The target was an ArsR family transcriptional regulator from Roseburia, possibly a single domain of it. The site approached by the binder, a nanobody, combined a loop near the start of the target chain with a helical surface of hydrophobic and charged side chains.

Target sequence: MRSRVMEMESVFLDNLPDTANMILNILWDKNEEMCTAELTEAVNEVYNRRWEKGLIQEFINLLIRMDYVEKKRHGFRVYYTALGSDYEL

Starting nanobody: EVQLLESGGGEVQPGGSLRLSCAASGFTLGTGMSSWYRQAPGKQREWVSVITGDGFIEYAESVKGRFTISRDNAKNTLYLQMSSLRAEDTAVYYCAKSHWEPDRWKLYWGQGTLVTVKP

In silico complex, binder last:
């Protein structure tokens, strides 16, 4: 897997769109479960964007299918977390 | 039956241009995410470009300014216009379509079309 360094401290994977990488880096940095609204706010703030929640959701869904993110449920709310089997080691 | 069929690959000289097409059948391209990927010999498949249902477009840094993604919903066809081609653009190019269905998300791939940039 090939990657490039973005914005100091960020790692972008070559097999993912930049927007998907931004979401993934937020999840890696926070190391916690986040809902779509929280991810949208965080991505927009960190990367100086004005993206809507619907767009972020499309890239979250891509990340799930590509096995970088998993969906979690707590009651009526849905949260996402990075699949981190090797990333923490 | 869902199918994606790429075409338009071939041999071209450096600095040349090609237009790749991806004809979709069994679903419409106007919803969900449509993408181009490529895989050079001996390398992992890498993302090239994406267009979403709302028309958001993004390019890999290595192709920005040289490649243009577009979609013709009437023809149900995804395009990649490539210009200023370089040797490092040599790869098999794949279209990919993400499609959300009730209860699940699915990712479909074409068979690929070979682009060779020769000196």
């Amino acid at each position: 897997m090939r990657s490039r360094v973005m914005e100091m401290e960020s790692v972008f994977l070559d097999n993912l769109p930049d927007t998907a990488n931004m979401i993934l880096n937020i999840l890696w940095d926070k190391n916690e479960e986040m809902c779509t609204a929280e991810l949208t706010e965080a991505v927009n703030e960190v990367y100086n964007r004005r993206w809507e929640k619907g767009l972020i959701q499309e890239f979250i869904n891509l990340l799930i299918r590509m096995d970088y993110v998993e969906k979690k449920r707590h009651g009526f709310r849905v949260y996402y977390t990075a699949l981190g089997s090797d990333y923490e080691l | 039956e869902v199918q994606l069929l790429e075409s338009g690959g071939g041999e071209v000289q450096p600095g040349g241009s090609l237009r790749l097409s991806c004809a979709a059948s069994g679903f419409t391209l106007g919803t969900g995410m449509s993408s181009w990927y490529r895989q050079a010999p001996g390398k992992q498949r890498e993302w090239v470009s994406v267009i979403t249902g709302d028309g958001f477009i993004e390019y890999a840094e290595s192709v920005k300014g040289r490649f243009t993604i577009s979609r013709d919903n009437a023809k149900n066809t995804l395009y990649l216009q490539m210009s200023s081609l370089r040797a490092e653009d040599t790869a098999v190019y794949y279209c990919a379509k993400s499609h959300w269905e009730p209860d699940r998300w699915k990712l479909y791939w074409g068979q690929g079309t070979l682009v060779t940039v020769k000196p």

Binding was never measured; every structure and outcome here came from a computational prediction. Residues are numbered sequentially along each chain, without an antibody numbering scheme.

In the starting design, the binder's framework residue W47 made a backbone-to-backbone hydrogen bond with target D14 and lay along N15, L16 and P17. From CDR2, V50, T52 and F56 gathered around target F59, while binder E58 hydrogen-bonded to target D18 and T19. M33 of CDR1 met the target's own E58, along with F59 and L62. From CDR3, W105 and L107 rested against target R65.

## Step 1: E58N

Swapping binder E58 in CDR2 for asparagine was predicted to diminish binding greatly. The glutamate had hydrogen-bonded to the backbone of target D18 and T19 and to the T19 side chain; with asparagine, the nanobody could not be placed reliably. A shorter, neutral side chain probably could not reproduce those bonds.

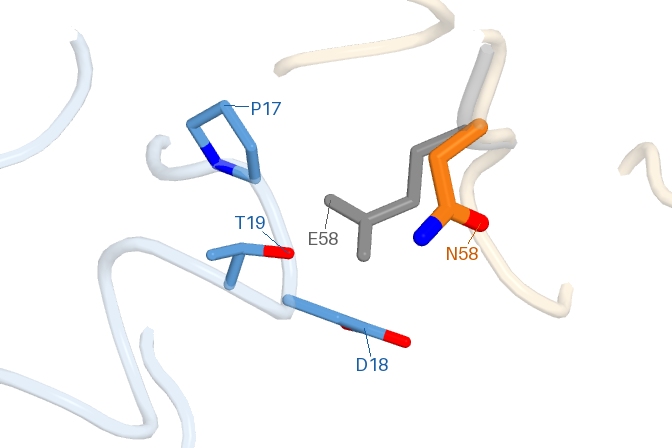
E58N laid onto the earlier pose, with the old side chain in gray, the new one in orange and target P17, D18 and T19 in blue. These views use one predicted model apiece and draw its polar contacts as dashes; the text follows the consensus of the predictions, so the two can differ.

## Step 2: M33L

Leucine in place of M33 in CDR1 was predicted to be tolerated, scoring about level with the start. It touched target E58, F59 and L62 as methionine had, and binder V50 gained a contact with target P17. One medium-sized hydrophobic side chain apparently stood in for another. The starting design was retained.

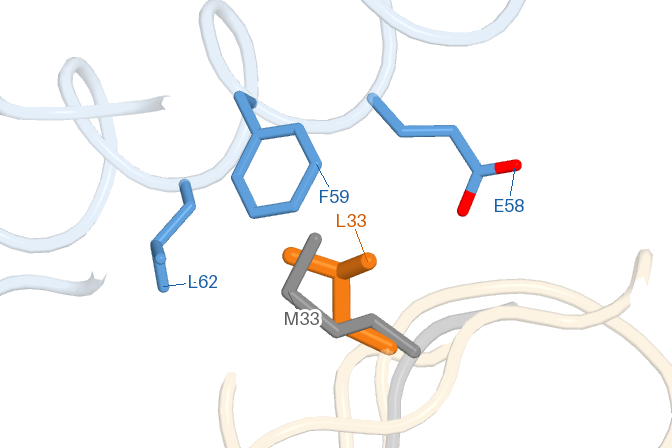
M33L beside target E58, F59 and L62.

## Step 3: W105Y

Predicted affinity increased when W105 in CDR3 became tyrosine. Tryptophan had lain against target N61 and R65; tyrosine kept those neighbors and also reached L62, as did binder L107. The smaller ring may have let CDR3 settle better against the helix, although binder T52 lost touch with target E58 and binder E58 lost its packing against T19. This became the best design so far.

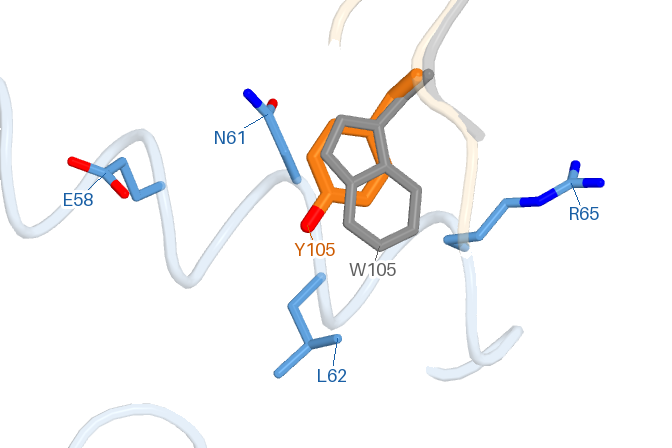
W105Y with target E58, N61, L62 and R65.

## Step 4: M33F

Phenylalanine at binder position 33 scored far below the best design so far. Methionine had fitted against target E58, F59 and L62, whereas the variant gave no dependable complex. Both side chains are hydrophobic, so shape was the likelier problem: a rigid ring cannot bend to a surface as methionine can.

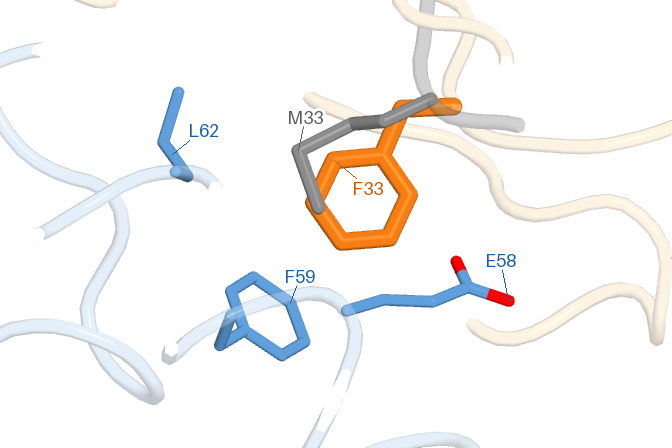
M33F next to target E58, F59 and L62.

## Step 5: V50W

The V50W swap in CDR2 was predicted to be highly damaging. Valine had sat against target F59, and with tryptophan the binding arrangement became uncertain. Since binder M33, T52 and F56 had also converged on F59, there was probably little room for a bulky indole.

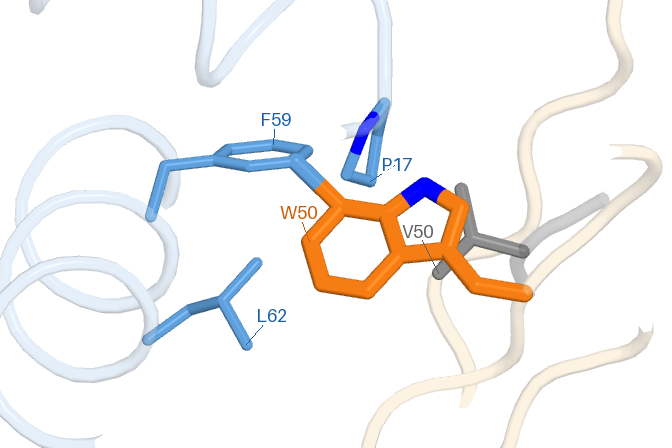
V50W among target P17, F59 and L62.

## Step 6: M33Y

The predicted effect of tyrosine at binder position 33 was strongly negative. Where methionine had touched target E58, F59 and L62, tyrosine held only L62, and binder Y105 lost its packing against target R65. Together with the phenylalanine result, this suggested that an aromatic ring fitted poorly here and could disturb CDR3 as well.

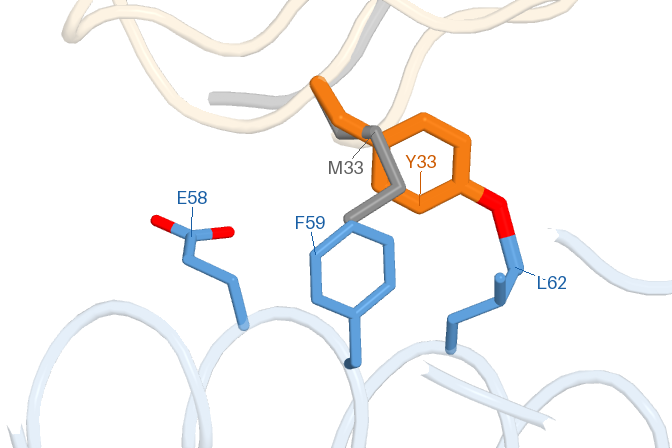
M33Y shown with target E58, F59 and L62.

## Step 7: E58S

Predicted affinity decreased sharply with serine in place of binder E58. The glutamate had bonded to target D18 and T19 despite lying near the like charge of D18, and the serine variant had no trustworthy placement. As with asparagine, losing the reach and hydrogen bonding of the carboxylate seemed to cost more than any relief from repulsion.

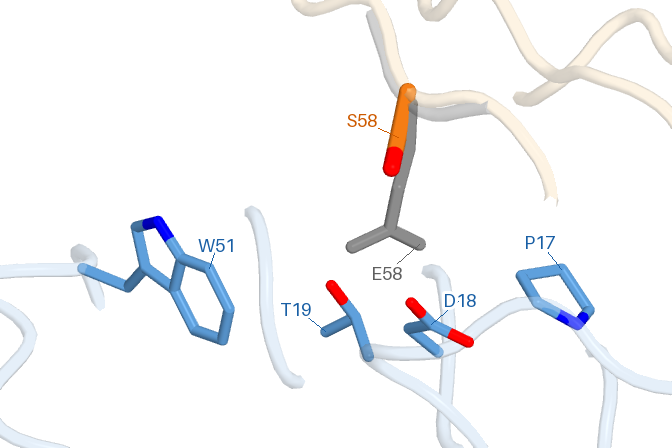
E58S laid onto the earlier pose, with target P17, D18, T19 and W51.

## Step 8: M33L

Made this time alongside Y105, the M33L swap was predicted to boost binding. Leucine again took over methionine's contacts with target E58, F59 and L62, and binder E58 regained its packing against target T19. Leucine may have filled the same space with less flexibility, though its own contacts did not explain the gain. The contrast with step 2 suggested that a swap's value can depend on the rest of the interface. M33L/W105Y became the best design so far.

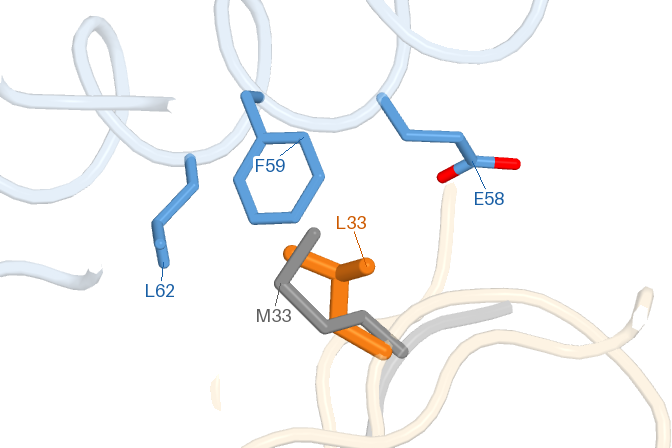
M33L against target E58, F59 and L62.

## Step 9: L33I

Changing binder L33 to isoleucine was predicted to be severely damaging. Leucine's fit against target E58, F59 and L62 gave way to an uncertain complex. The two residues are isomers, but isoleucine branches at the beta carbon, next to the backbone, which may have put its bulk where the interface could not accept it.

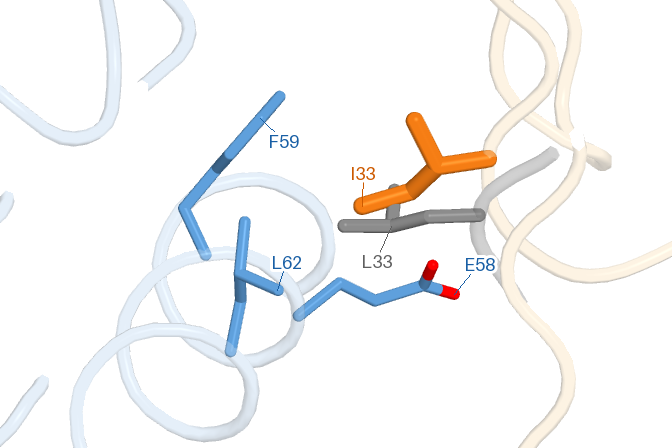
L33I alongside target E58, F59 and L62.

## Step 10: V50M

Methionine at binder position 50 scored far below valine. In the best design so far, valine touched target P17 and F59; with methionine, no convincing arrangement emerged. A flexible side chain had now fared poorly here, as rigid tryptophan had, which pointed to a limit on size.

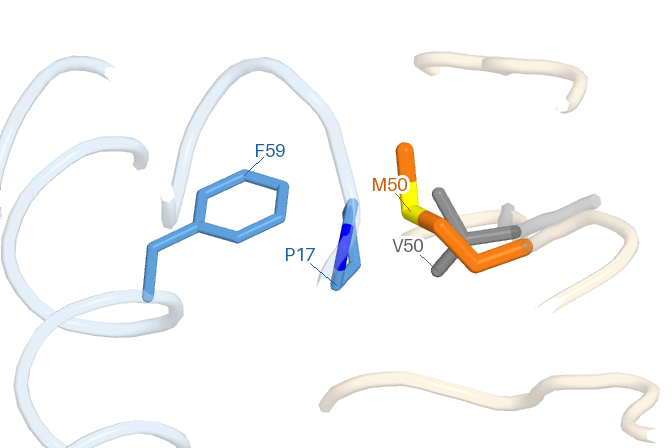
V50M near target P17 and F59.

## Step 11: Y105L

Replacing Y105 in CDR3 with leucine had a large negative predicted effect. Tyrosine had covered target N61, L62 and R65, and without it the nanobody's position was unresolved. Flat rings pack well against amide and guanidinium groups, so this patch plausibly needed an aromatic face that leucine lacked.

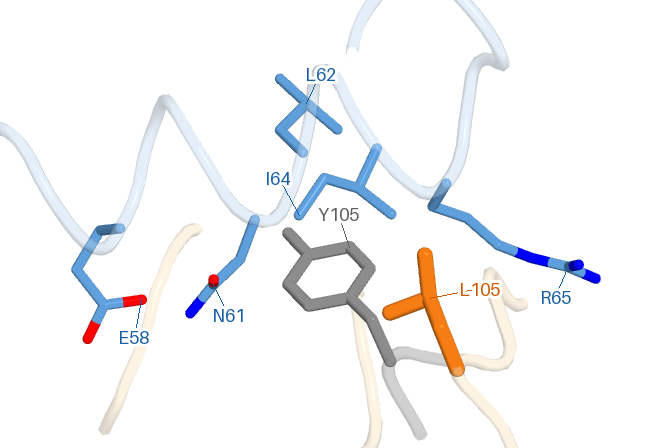
Y105L laid onto the earlier pose, with target E58, N61, L62, I64 and R65.

## Step 12: R104T

The R104T swap in CDR3 was predicted to be advantageous. Neither arginine nor threonine made a lasting contact with the target. Elsewhere, binder W47 picked up target D18, while binder Y105 lost target L62. These shifts did not clearly explain the result; a shorter, uncharged residue may have altered the shape of the loop or its electrostatics. M33L/R104T/W105Y was carried forward as the best design so far.

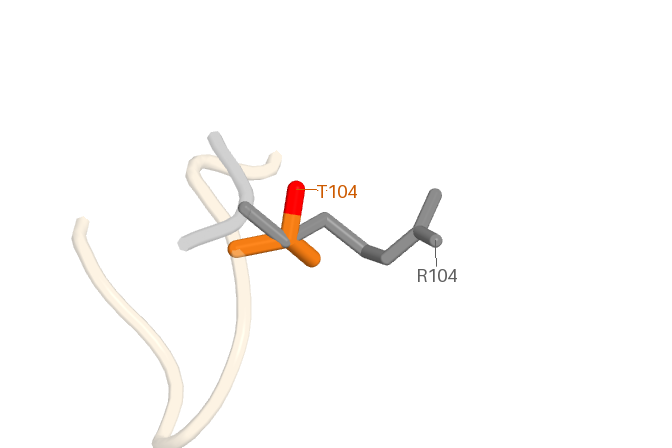
R104T, with no target residue close enough to be drawn.

## Step 13: F56R

Arginine in place of F56 in CDR2 was predicted to diminish binding severely. Phenylalanine had spanned target W51, L55 and F59, but arginine kept only L55. Binder T52 gained a contact with L55, yet V50 lost target F59 and binder E58 no longer packed against D18 and T19. A charged side chain was probably a poor cover for this hydrophobic patch, and the disruption appeared to spread across CDR2.

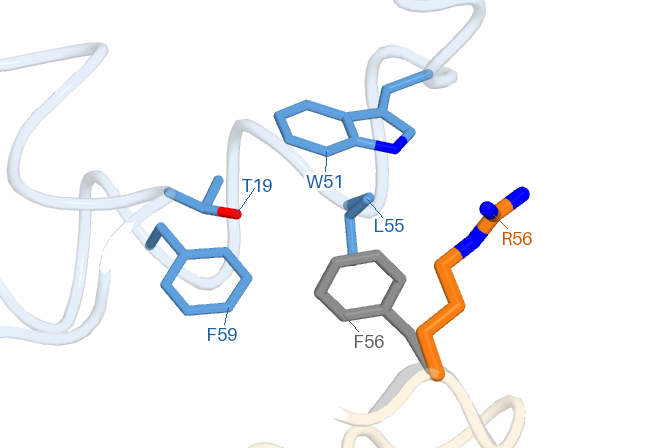
F56R with target T19, W51, L55 and F59.

## Step 14: V50W

Tried on the updated binder, V50W again scored far below the best design so far. Valine had still been resting on target F59, and tryptophan once more left the complex poorly defined. The swaps adopted at positions 33 and 104 had apparently opened no extra room.

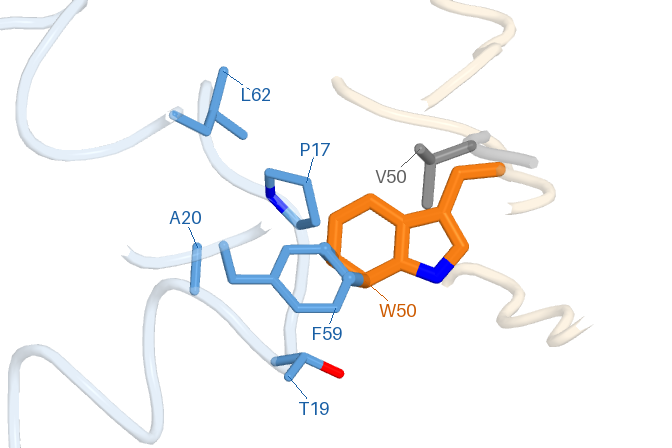
V50W with target P17, T19, A20, F59 and L62.

## Step 15: L33R

Predicted affinity decreased steeply when binder L33 became arginine. Leucine had nestled against target E58, F59 and L62, while the variant could not be positioned with any certainty. Arginine could in principle pair with target E58, but fitting a long, charged side chain beside F59 and L62 likely outweighed that attraction.

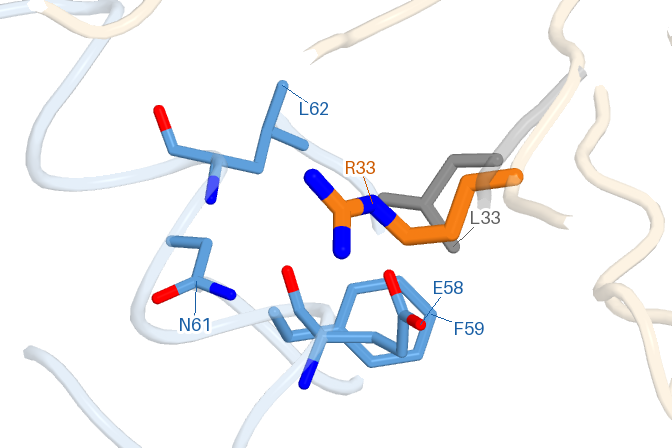
L33R laid onto the earlier pose, with target E58, F59, N61 and L62.

## Step 16: Y105H

Histidine at binder position 105 scored below tyrosine, though the drop was smaller than with leucine. Tyrosine had lain against target N61 and R65 and made a backbone hydrogen bond to R65; histidine instead bonded to the backbone of target I64. Binder H99 gained a backbone hydrogen bond to R65, and binder L107 and V50 reached target M66 and P17, respectively. These additions apparently did not make up for the packing of the tyrosine ring, so Y105 stayed.

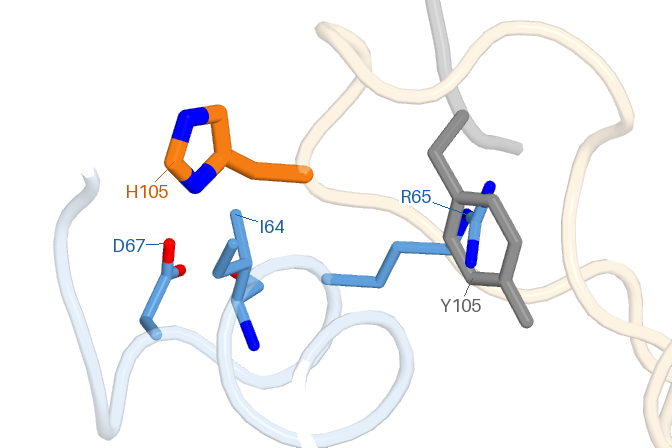
Y105H with the old binder laid onto the new pose, beside target I64, R65 and D67.

## Step 17: F56N

Asparagine at binder position 56 was predicted to be very damaging. Of phenylalanine's target partners W51, L55 and F59, only L55 remained, and binder E58 lost its packing against T19. A small neutral residue and a long charged one had thus given up the same aromatic neighbors, suggesting that the broad nonpolar ring was what mattered.

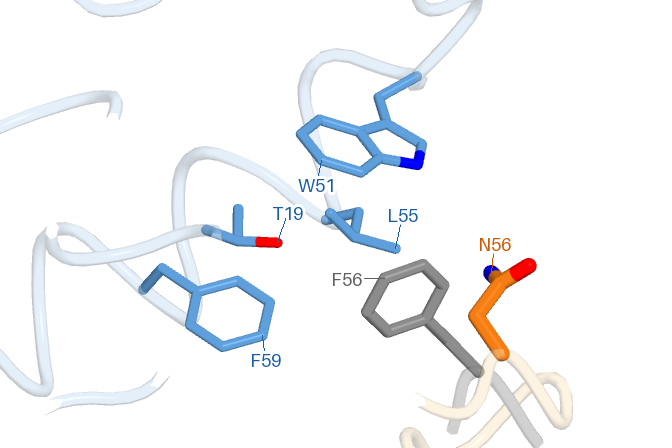
F56N beside target T19, W51, L55 and F59.

## The resulting design

The best design overall was M33L/R104T/W105Y, from step 12. It scored far above the starting nanobody, and its interface was predicted with confidence.

Final sequence: EVQLLESGGGEVQPGGSLRLSCAASGFTLGTGLSSWYRQAPGKQREWVSVITGDGFIEYAESVKGRFTISRDNAKNTLYLQMSSLRAEDTAVYYCAKSHWEPDTYKLYWGQGTLVTVKP

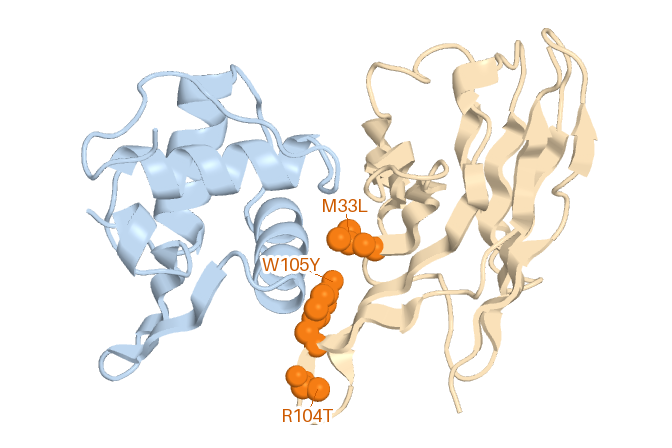
The whole final complex, with the target in pale blue, the binder in pale orange and the side chains changed by M33L/R104T/W105Y as orange spheres.

Against this target, the predictions favored a closely fitted hydrophobic center around target F59. On the binder, that meant leucine at 33, with methionine a workable alternative, a small valine at 50, and phenylalanine at 56 to span target W51, L55 and F59. On one side, they favored glutamate at binder position 58 for its hydrogen bonds to target D18 and T19, while binder W47, which was never varied, lay along the adjoining loop. On the other, they favored an aromatic residue at 105 against target N61 and R65, with tyrosine the best of those tried, and threonine over arginine at 104, seemingly for indirect reasons.

The predictions argued against aromatic, beta-branched or positively charged side chains at binder position 33, added bulk at 50, polar replacements at 56, shorter neutral residues at 58, and leucine or histidine at 105.